The target was dynein light chain roadblock, from Eumetazoa.

Target sequence: AEIEETLKRLQSQKGVIGLIVINSEGIPVRTTMDNATTVQYASLLHSLVANARNCVRDTDPQNDLTFLRVRSKKHEIMIAPDKDYMLIVIQNPSE

Starting nanobody, numbered sequentially along the chain: EVQLVESGGGLVQPGGSLRLSCAASGFSSRIIIMGWFRQAPGQEREFVALINVKLGIDDYEDSAKGRFTISRDNAKNTVYLQMNSLKPEDTGVYFCAALVYSPERDDLTDYWGQGTQVTVSS

The two are predicted to dock like this:
């Protein structure tokens, strides 16, 4: 109960637009965004992370992707991949 | 199974400092958020601070801002709450909590420690 409220508090942080947790298969487990947006982000970002992980490993087979940040004109997307899940936070771009 | 053990509580005078620790064991790589909640006698448990353990994003309840700092030692799977400028209103049992992804349930699960007492009085 209190911990699930913690997801909402992360969403309430200044500049945060959305938060999505997906499992290793790319399926959303929890989200603060609507269903259509969640499915679109989950699908596209799961593919992007797979490619980024391959790039890191192809460059150095003893390395692995731990964090991916994508900044665009309208958003910054922070992605923390793990073996069993992936955390995605969408926020306004800022430094 | 994730287990959380708090330490660092005690009695301190107003204006003093304490550092709480919460050591996590078990499914520590699946922890998404760790945080601290507190409960004064006869009151509901209330949020104090949280940190996303992968991204380092933190948040605080309003009265803790500027006084408390949450941090994590990734190597030790330990979260700390540095509490400065303590006030009698900060008195209560401080609970460590973790939000964890459970592959078996394909869902998020919360875990709670047993709590550590913090008392701020003259």
């Amino acid at each position: 109960a209190e911990i699930e409220e913690t997801l909402k508090r992360l969403q309430s942080q200044k500049g945060v637009i959305g938060l999505i947790v997906i499992n290793s298969e790319g399926i959303p487990v929890r989200t603060t965004m609507d269903n259509a947006t969640t499915v679109q982000y989950a699908s596209l970002l799961h593919s992007l992370v797979a490619n980024a992980r391959n790039c890191v490993r192809d460059t150095d087979p003893q390395n692995d992707l731990t964090f991916l940040r994508v900044r665009s004109k309208k958003h910054e997307i922070m992605i923390a991949p793990d073996k069993d899940y992936m955390l995605i936070v969408i926020q306004n771009p800022s430094e | 199974e994730v287990q959380l053990v708090e330490s660092g509580g005690g009695l301190v005078q107003p204006g003093g400092s304490l550092r709480l620790s919460c050591a996590a064991s078990g499914f520590s790589s699946r922890i998404i958020i760790m945080g601290w909640f507190r409960q004064a006698p006869g009151q509901e448990r209330e949020f104090v601070a949280l940190i996303n353990v992968k991204l380092g994003i933190d948040d605080y309840e309003d009265s803790a801002k500027g006084r408390f700092t949450i941090s994590r030692d990734n190597a030790k799977n330990t979260v700390y709450l540095q509490m400065n400028s303590l006030k009698p209103e900060d008195t209560g049992v401080y609970f460590c909590a973790a939000l964890v992804y459970s592959p078996e349930r394909d869902d998020l699960t919360d875990y709670w420690g047993q709590g550590t007492q913090v008392t701020v009085s003259s």

All structures and binding effects described here were computed rather than measured.

The first mutant, Leu55→Phe, was predicted to be a better binder than the starting design. In the binder's CDR2, leucine had rested against a hydrophobic patch formed by target Phe67, Ala80, Leu87 and Val89. Phenylalanine kept these partners and also reached Met78 and Ile79. It may have fitted the patch better, although neighboring contacts shifted too: binder Lys54 exchanged a salt bridge to target Asp82 for a hydrogen bond to Tyr85. This mutant became the working design.

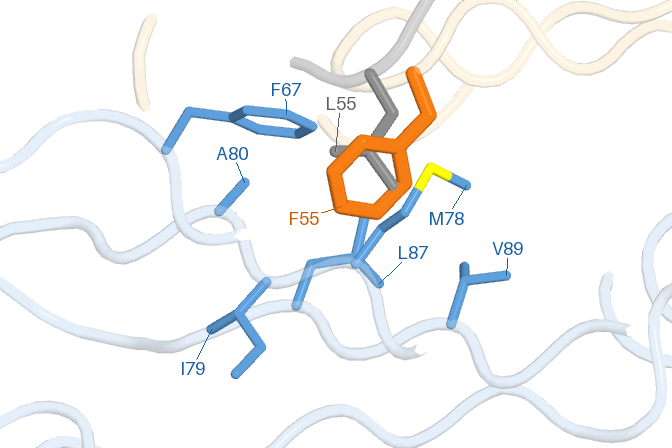
Leu55→Phe, with the old side chain in gray, the new one in orange, and target Phe67, Met78, Ile79, Ala80, Leu87 and Val89 in blue. Only one of the repeated predictions is pictured each time, with dashes for its possible hydrogen bonds; some don't hold up in repeat predictions, and the text doesn't count them.

The double mutant Asn52→Ile and Thr109→Val performed better than the working design in the model. In CDR2, Ile52 lay against target Leu10 as asparagine had, while position 109 in CDR3 only grazed target Ile3 before and after. Replacing a polar amide beside a leucine with a hydrocarbon plausibly helped, but neither edit was tested alone. Both were carried forward.

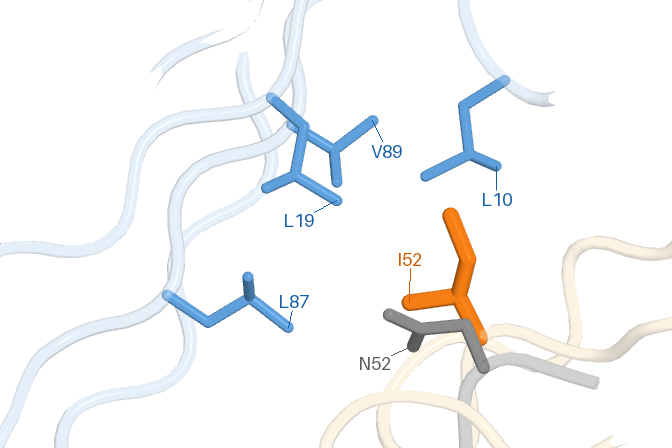
Asn52→Ile among target Leu10, Leu19, Leu87 and Val89.

Modelling Arg30→Leu with Leu108→Val suggested essentially unchanged binding. Binder position 30, in CDR1, lost its salt bridge to target Asp84 but stayed against Tyr85. In CDR3, the shorter Val108 let go of target Ile3, kept Val21 and the target's own Arg30, and formed a backbone hydrogen bond to the latter. The salt bridge appeared dispensable in this combination. Neither edit was kept.

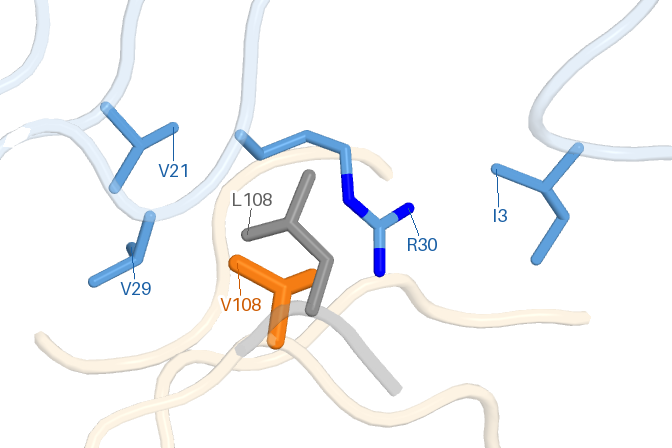
Leu108→Val with target Ile3, Val21, Val29 and Arg30.

The mutant carrying Tyr101→Arg and Leu108→Arg was predicted to engage the target far less strongly than the working design. In CDR3, Tyr101 had covered target Val29, Asp84 and Tyr85, and Leu108 had met Ile3, Val21 and Arg30. The mutant could not be placed reliably, so its contacts were unknown. Positive charges may have been ill suited to partly nonpolar surfaces beside a target arginine. The pair was discarded.

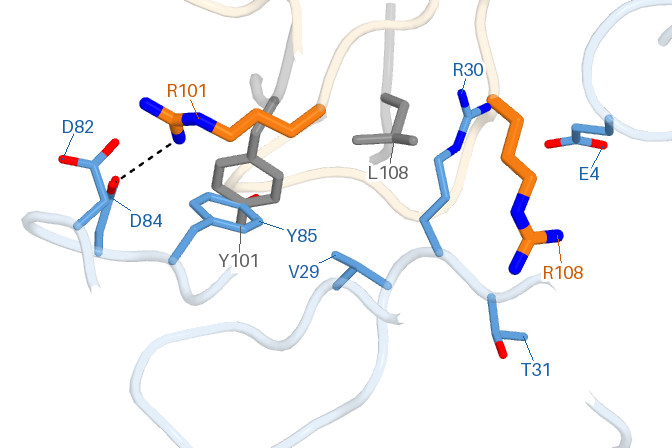
Tyr101→Arg and Leu108→Arg, with target residues including Val29, Arg30, Asp84 and Tyr85.

Together, Leu99→Asp and Asp110→Asn left predicted affinity about the same. Both CDR3 positions remained against target Ile3, and Asp99 replaced leucine's packing against target Thr6 with a hydrogen bond. Threonine offers both a methyl and a hydroxyl group, which may explain why either partner served. The working design was unchanged.

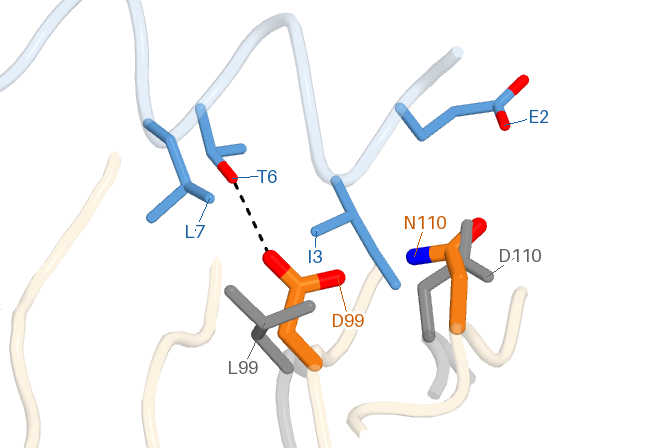
Leu99→Asp and Asp110→Asn beside target Glu2, Ile3, Thr6 and Leu7.

With Phe55→Met and Ile57→Thr in CDR2, computed recognition of the target was intact. Methionine, flexible and nonpolar, reached all of phenylalanine's partners except target Ala80. Thr57 gave up isoleucine's packing against target Met78 and only brushed that residue, Gln13, Val16 and Gln91. The patch apparently did not require an aromatic ring. Neither edit was adopted.

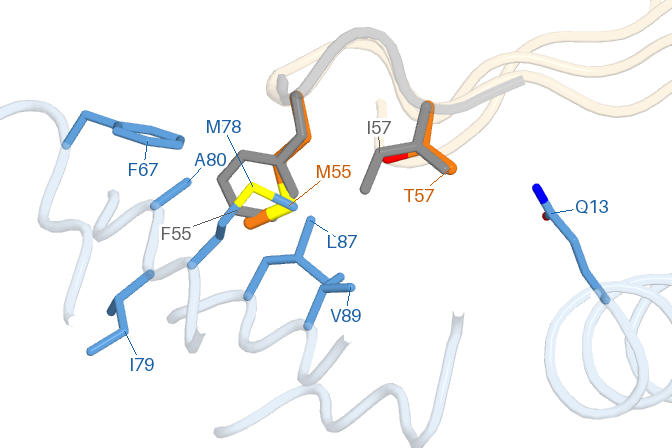
Phe55→Met and Ile57→Thr, with target residues including Gln13, Phe67, Met78 and Leu87.

The Pro103→Arg mutant was predicted to be about as good a binder as the working design. The new CDR3 arginine kept proline's contact with target Asp84 and added a salt bridge to it, while binder Leu108 lost touch with target Ile3. Surface ion pairs often barely repay the cost of shedding water, as may have happened here. Proline was retained.

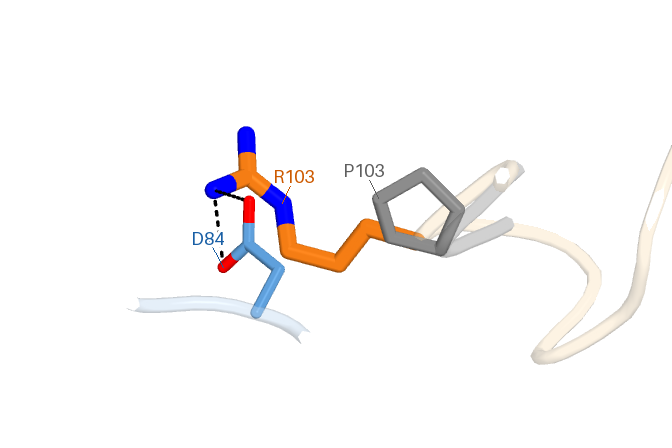
Pro103→Arg beside target Asp84.

The mutant combining Ile32→Tyr and Phe55→Val performed far worse than the working design in the calculations. Of the target's hydrophobic patch, the small valine touched only Met78. In CDR1, Tyr32 kept target Tyr85 and Leu87 but lost Val21, and binder Ser29 and Arg30 lost their hold on target Asp84 and Tyr85. An underfilled patch, a disturbed CDR1 or both could have been responsible. The edits were dropped.

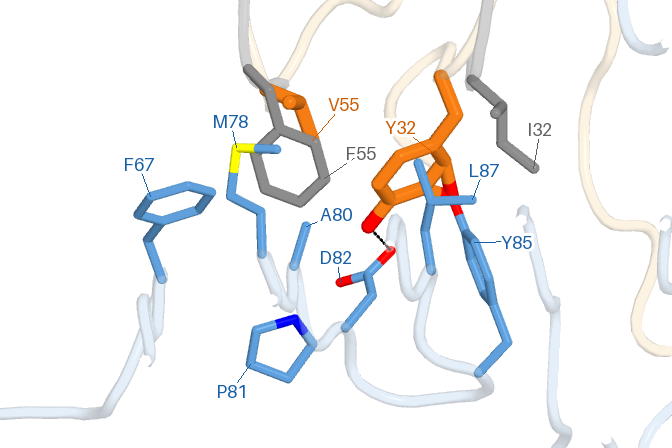
Phe55→Val and Ile32→Tyr, with target residues including Phe67, Met78, Tyr85 and Leu87.

Calculations on Asp106→Tyr with Leu108→Met, both in CDR3, suggested poorer binding. Asp106 had lain against target Asn23 and hydrogen-bonded to it, whereas tyrosine merely skimmed Val29. Met108 kept target Val21 and Arg30, lost Ile3 and gained a backbone hydrogen bond, just as the tolerated valine had. That likeness pointed toward position 106 as the cause without isolating it. Neither edit was kept.

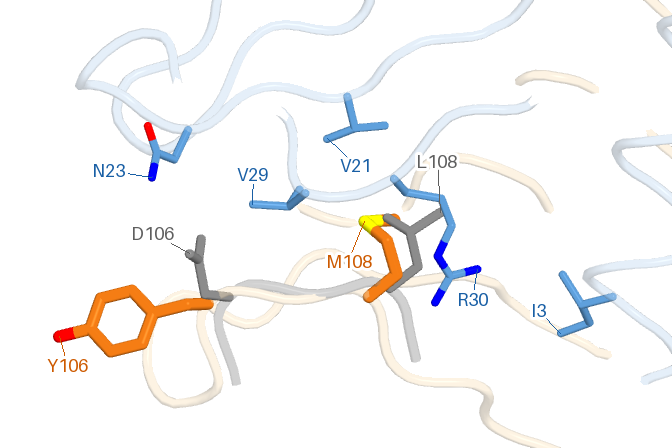
Leu108→Met and Asp106→Tyr with target Ile3, Val21, Asn23, Val29 and Arg30.

The mutant bearing Val53→Thr and Asp59→Trp in CDR2 was predicted to engage the target more strongly than the working design. Position 53 made no lasting contact in either form. Asp59 had touched only target Gln13, but tryptophan spread across Leu7, Leu10, Gln11 and Lys14 of the target's first helix and the adjoining Val16, and hydrogen-bonded to the backbone of Leu10. Burial of this largely nonpolar surface was the likely benefit, although the edits were made together. Both entered the working design.

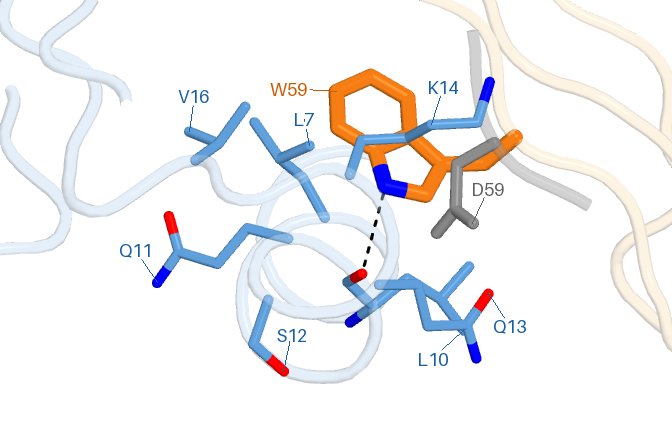
Asp59→Trp, with target residues including Leu7, Leu10, Gln11, Gln13, Lys14 and Val16.

The single edit Asp106→Asn spared predicted affinity. The CDR3 asparagine packed less closely against target Asn23 but preserved the hydrogen bond, suggesting that this site called for a small polar partner and had little need of a charge. Aspartate stayed in the working design.

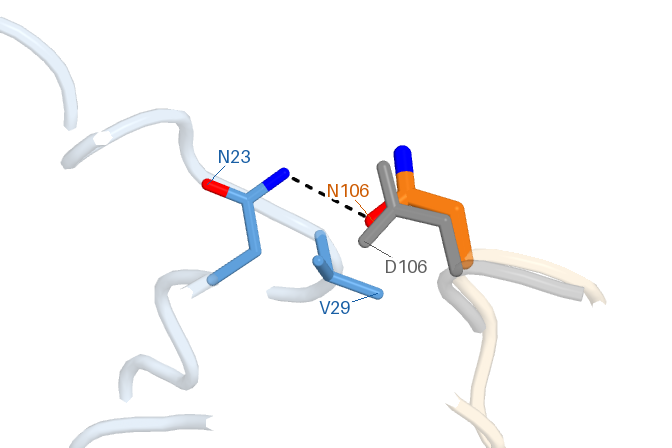
Asp106→Asn beside target Asn23 and Val29.

In the mutant with Ile33→Phe and Trp59→Ser, modelled recognition was poorer. Serine touched and hydrogen-bonded to target Gln13 but gave up the whole surface that tryptophan had covered. In CDR1, Phe33 met target Thr6 and Leu10 in place of Ile3, and binder framework residue Phe37 lost target Glu2 and Ile3. Removing the large side chain at 59 probably mattered, though its share could not be separated. Both edits were rejected.

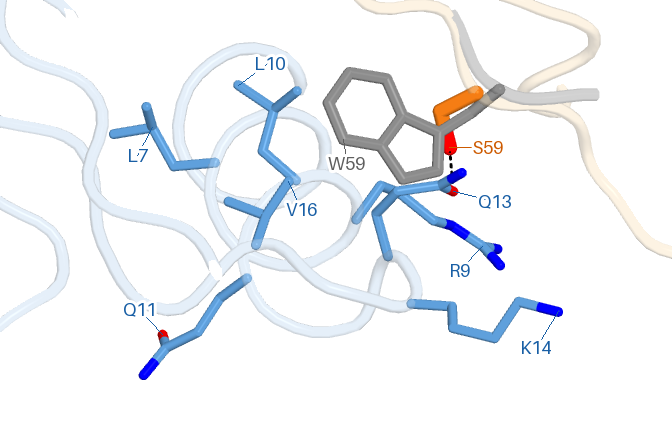
Trp59→Ser, with target residues including Leu7, Leu10, Gln13 and Val16.

The Tyr101→Leu and Asp107→Gln mutant was computed to perform worse than the working design. Leu101 kept target Tyr85 and picked up Val21, but no longer reached Val29 or Asp84. Further along CDR3, neutral Gln107 lost the salt bridge to target Arg30 and found no stable replacement. Either loss could have contributed, and the pair was set aside.

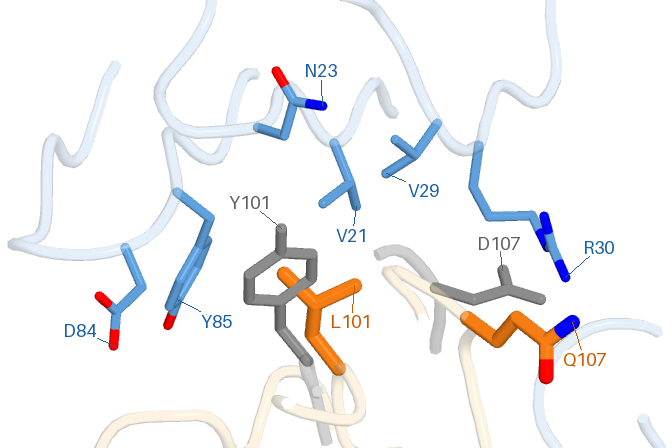
Tyr101→Leu and Asp107→Gln, with target residues including Val21, Val29, Arg30, Asp84 and Tyr85.

Modelling Ser29→Asp with Trp59→Asp pointed to poorer binding. In CDR1, Asp29 preserved the backbone hydrogen bond to target Tyr85 but brought a negative charge close to Asp82. Asp59 returned to target Gln13 and formed a salt bridge with Arg9, while tryptophan's contacts vanished and binder Ile57 and Asp58 loosened from target Lys14. The new ion pair apparently could not offset the lost packing, the repulsion or both. Neither edit was retained.

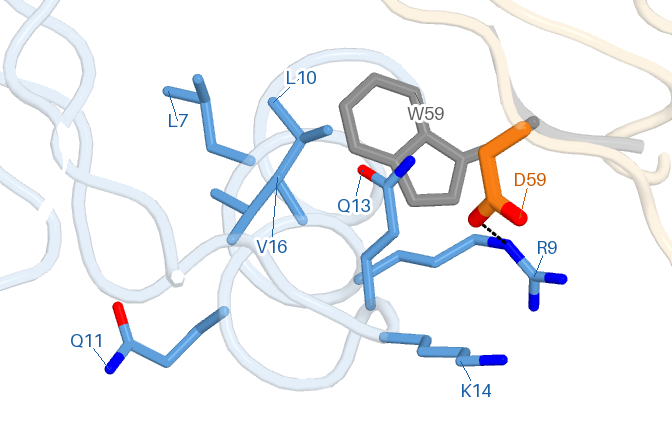
Trp59→Asp, with target residues including Arg9, Leu10, Gln13 and Lys14.

The Phe55→Ile mutant was, by prediction, about as good a binder as the working design. Isoleucine held target Met78, Leu87 and Val89 while losing Phe67, Ile79 and Ala80, and binder Lys54 gained a hydrogen bond to target Tyr85. Partial coverage of the patch thus seemed sufficient here. The contacts did not explain why isoleucine matched phenylalanine when leucine, in an earlier background, had not. Phe55 remained.

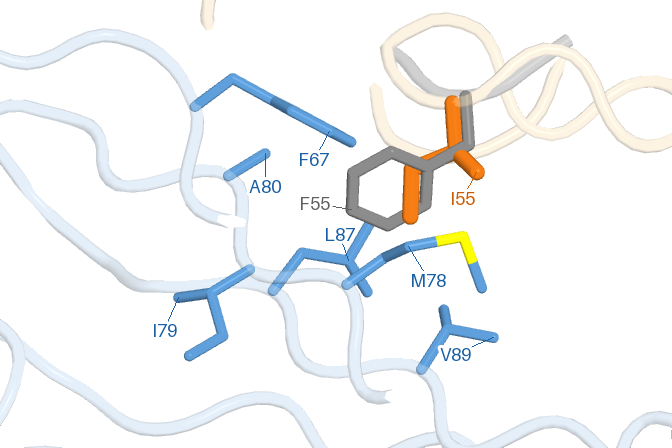
Phe55→Ile among target Phe67, Met78, Ile79, Ala80, Leu87 and Val89.

The Trp59→Met mutant performed on par with the working design in the model. Methionine covered target Leu7, Leu10, Gln11 and Val16, without the Lys14 contact or the hydrogen bond to Leu10. A long nonpolar side chain seemed to be enough, perhaps aided by new contacts nearby, including a salt bridge from binder Glu61 to target Arg9. Tryptophan was kept.

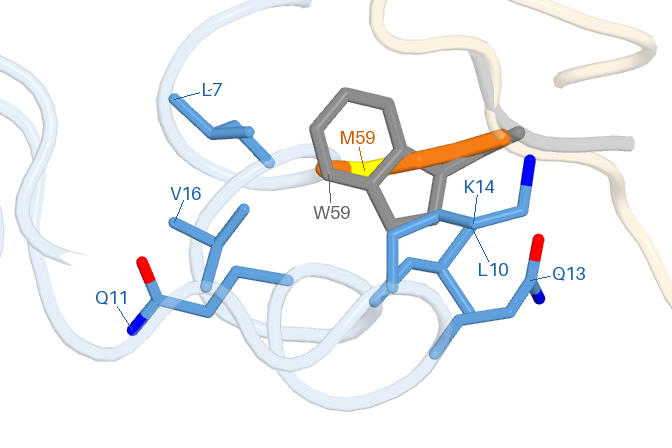
Trp59→Met with target Leu7, Leu10, Gln11, Gln13, Lys14 and Val16.

Combining Lys54→Glu and Asp110→Leu compromised predicted affinity. In CDR2, Lys54 had lain along target Ala80, Tyr85 and Leu87 and paired with Asp82, whereas glutamate kept only Ala80. In CDR3, Leu110 lost aspartate's hydrogen bonds to the backbone of target Ala1 and Glu2 and scarcely reached Ile3 and Thr6. Charge reversal beside an acidic loop was a plausible cause, as was the loss of those hydrogen bonds. The edits were not carried forward.

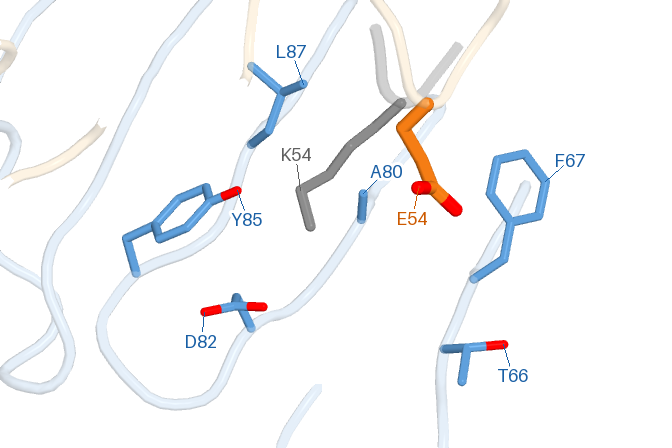
Lys54→Glu, with target residues including Ala80, Asp82, Tyr85 and Leu87.

With Phe55→Lys and Ala98→Asp, computed recognition was far poorer. No dependable model of the complex emerged, so the new contacts could not be read. Lysine would have brought a charge to the hydrophobic patch that Phe55 had covered. Ala98, at the base of CDR3, had hardly touched target Ile3, but an aspartate there might have unsettled the loop. Both edits were discarded.

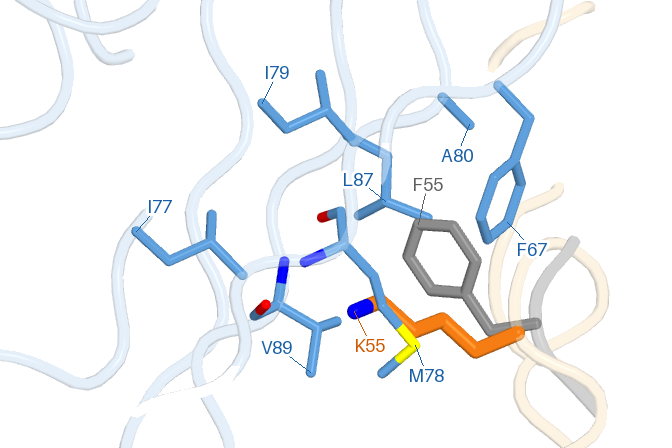
Phe55→Lys laid onto the earlier design's pose, with target residues including Phe67, Met78, Leu87 and Val89.

Tyr101→Leu on its own was predicted to give a worse binder than the working design. Leucine touched only target Tyr85, abandoning Val29 and Asp84. Elsewhere in CDR3, Pro103 lost target Asp84 and Leu108 lost target Val21. This edit was therefore costly even with binder Asp107 in place, possibly because the broad tyrosine ring both spanned the site and supported the loop. Tyr101 was retained.

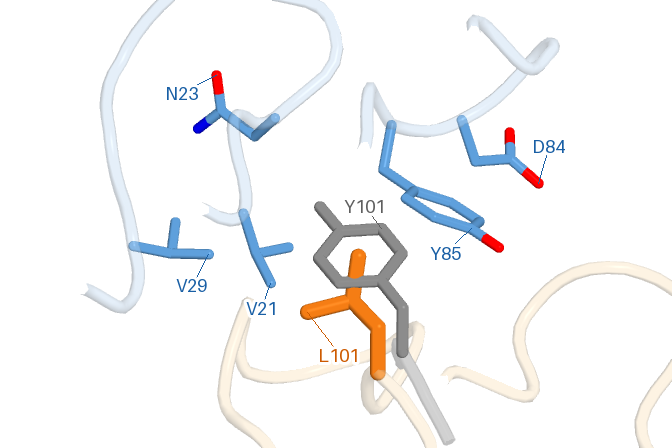
Tyr101→Leu with target Val21, Asn23, Val29, Asp84 and Tyr85.

The best design overall carried Asn52→Ile, Val53→Thr, Leu55→Phe, Asp59→Trp and Thr109→Val. It was predicted to bind far better than the starting nanobody, and its interface was modelled with confidence.

Final sequence: EVQLVESGGGLVQPGGSLRLSCAASGFSSRIIIMGWFRQAPGQEREFVALIITKFGIDWYEDSAKGRFTISRDNAKNTVYLQMNSLKPEDTGVYFCAALVYSPERDDLVDYWGQGTQVTVSS

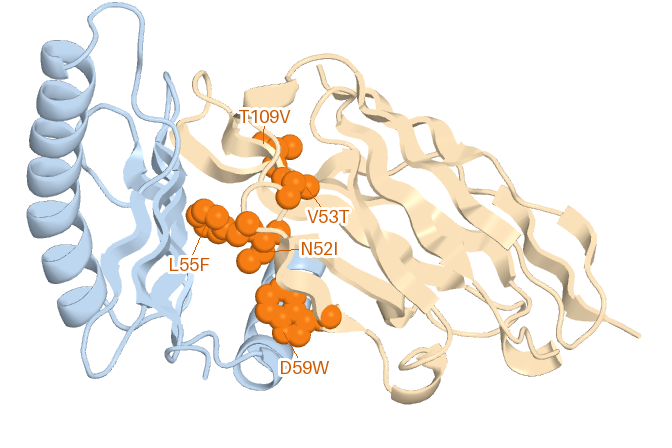
The whole final complex, with the target in pale blue, the binder in pale orange, and side chains that differ from the start as orange spheres.

Taken together, the predictions favored a binder whose CDR2 covered two largely nonpolar surfaces. On the target strands around Met78, Leu87 and Val89, binder position 55 did well with phenylalanine, and comparably with isoleucine or, in a double mutant, methionine. On the target helix around Leu7 and Leu10, position 59 favored a large hydrophobic side chain, either tryptophan or methionine. Binder Ile52 suited the same chemistry, although its contribution was never isolated. In CDR3, tyrosine was preferred to leucine at 101, across target Val29, Asp84 and Tyr85.

Around these contacts, the favored designs kept complementary polar groups: Lys54 facing target Asp82, Asp107 facing target Arg30, and aspartate or asparagine at 106 facing target Asn23. The evidence for these came mainly from paired edits, as did the warnings. The predictions disfavored mutants with valine or lysine at 55, small polar residues at 59, arginines at 101 and 108, tyrosine at 106, or acidic residues near target Asp82. An extra salt bridge from position 103 brought no predicted gain.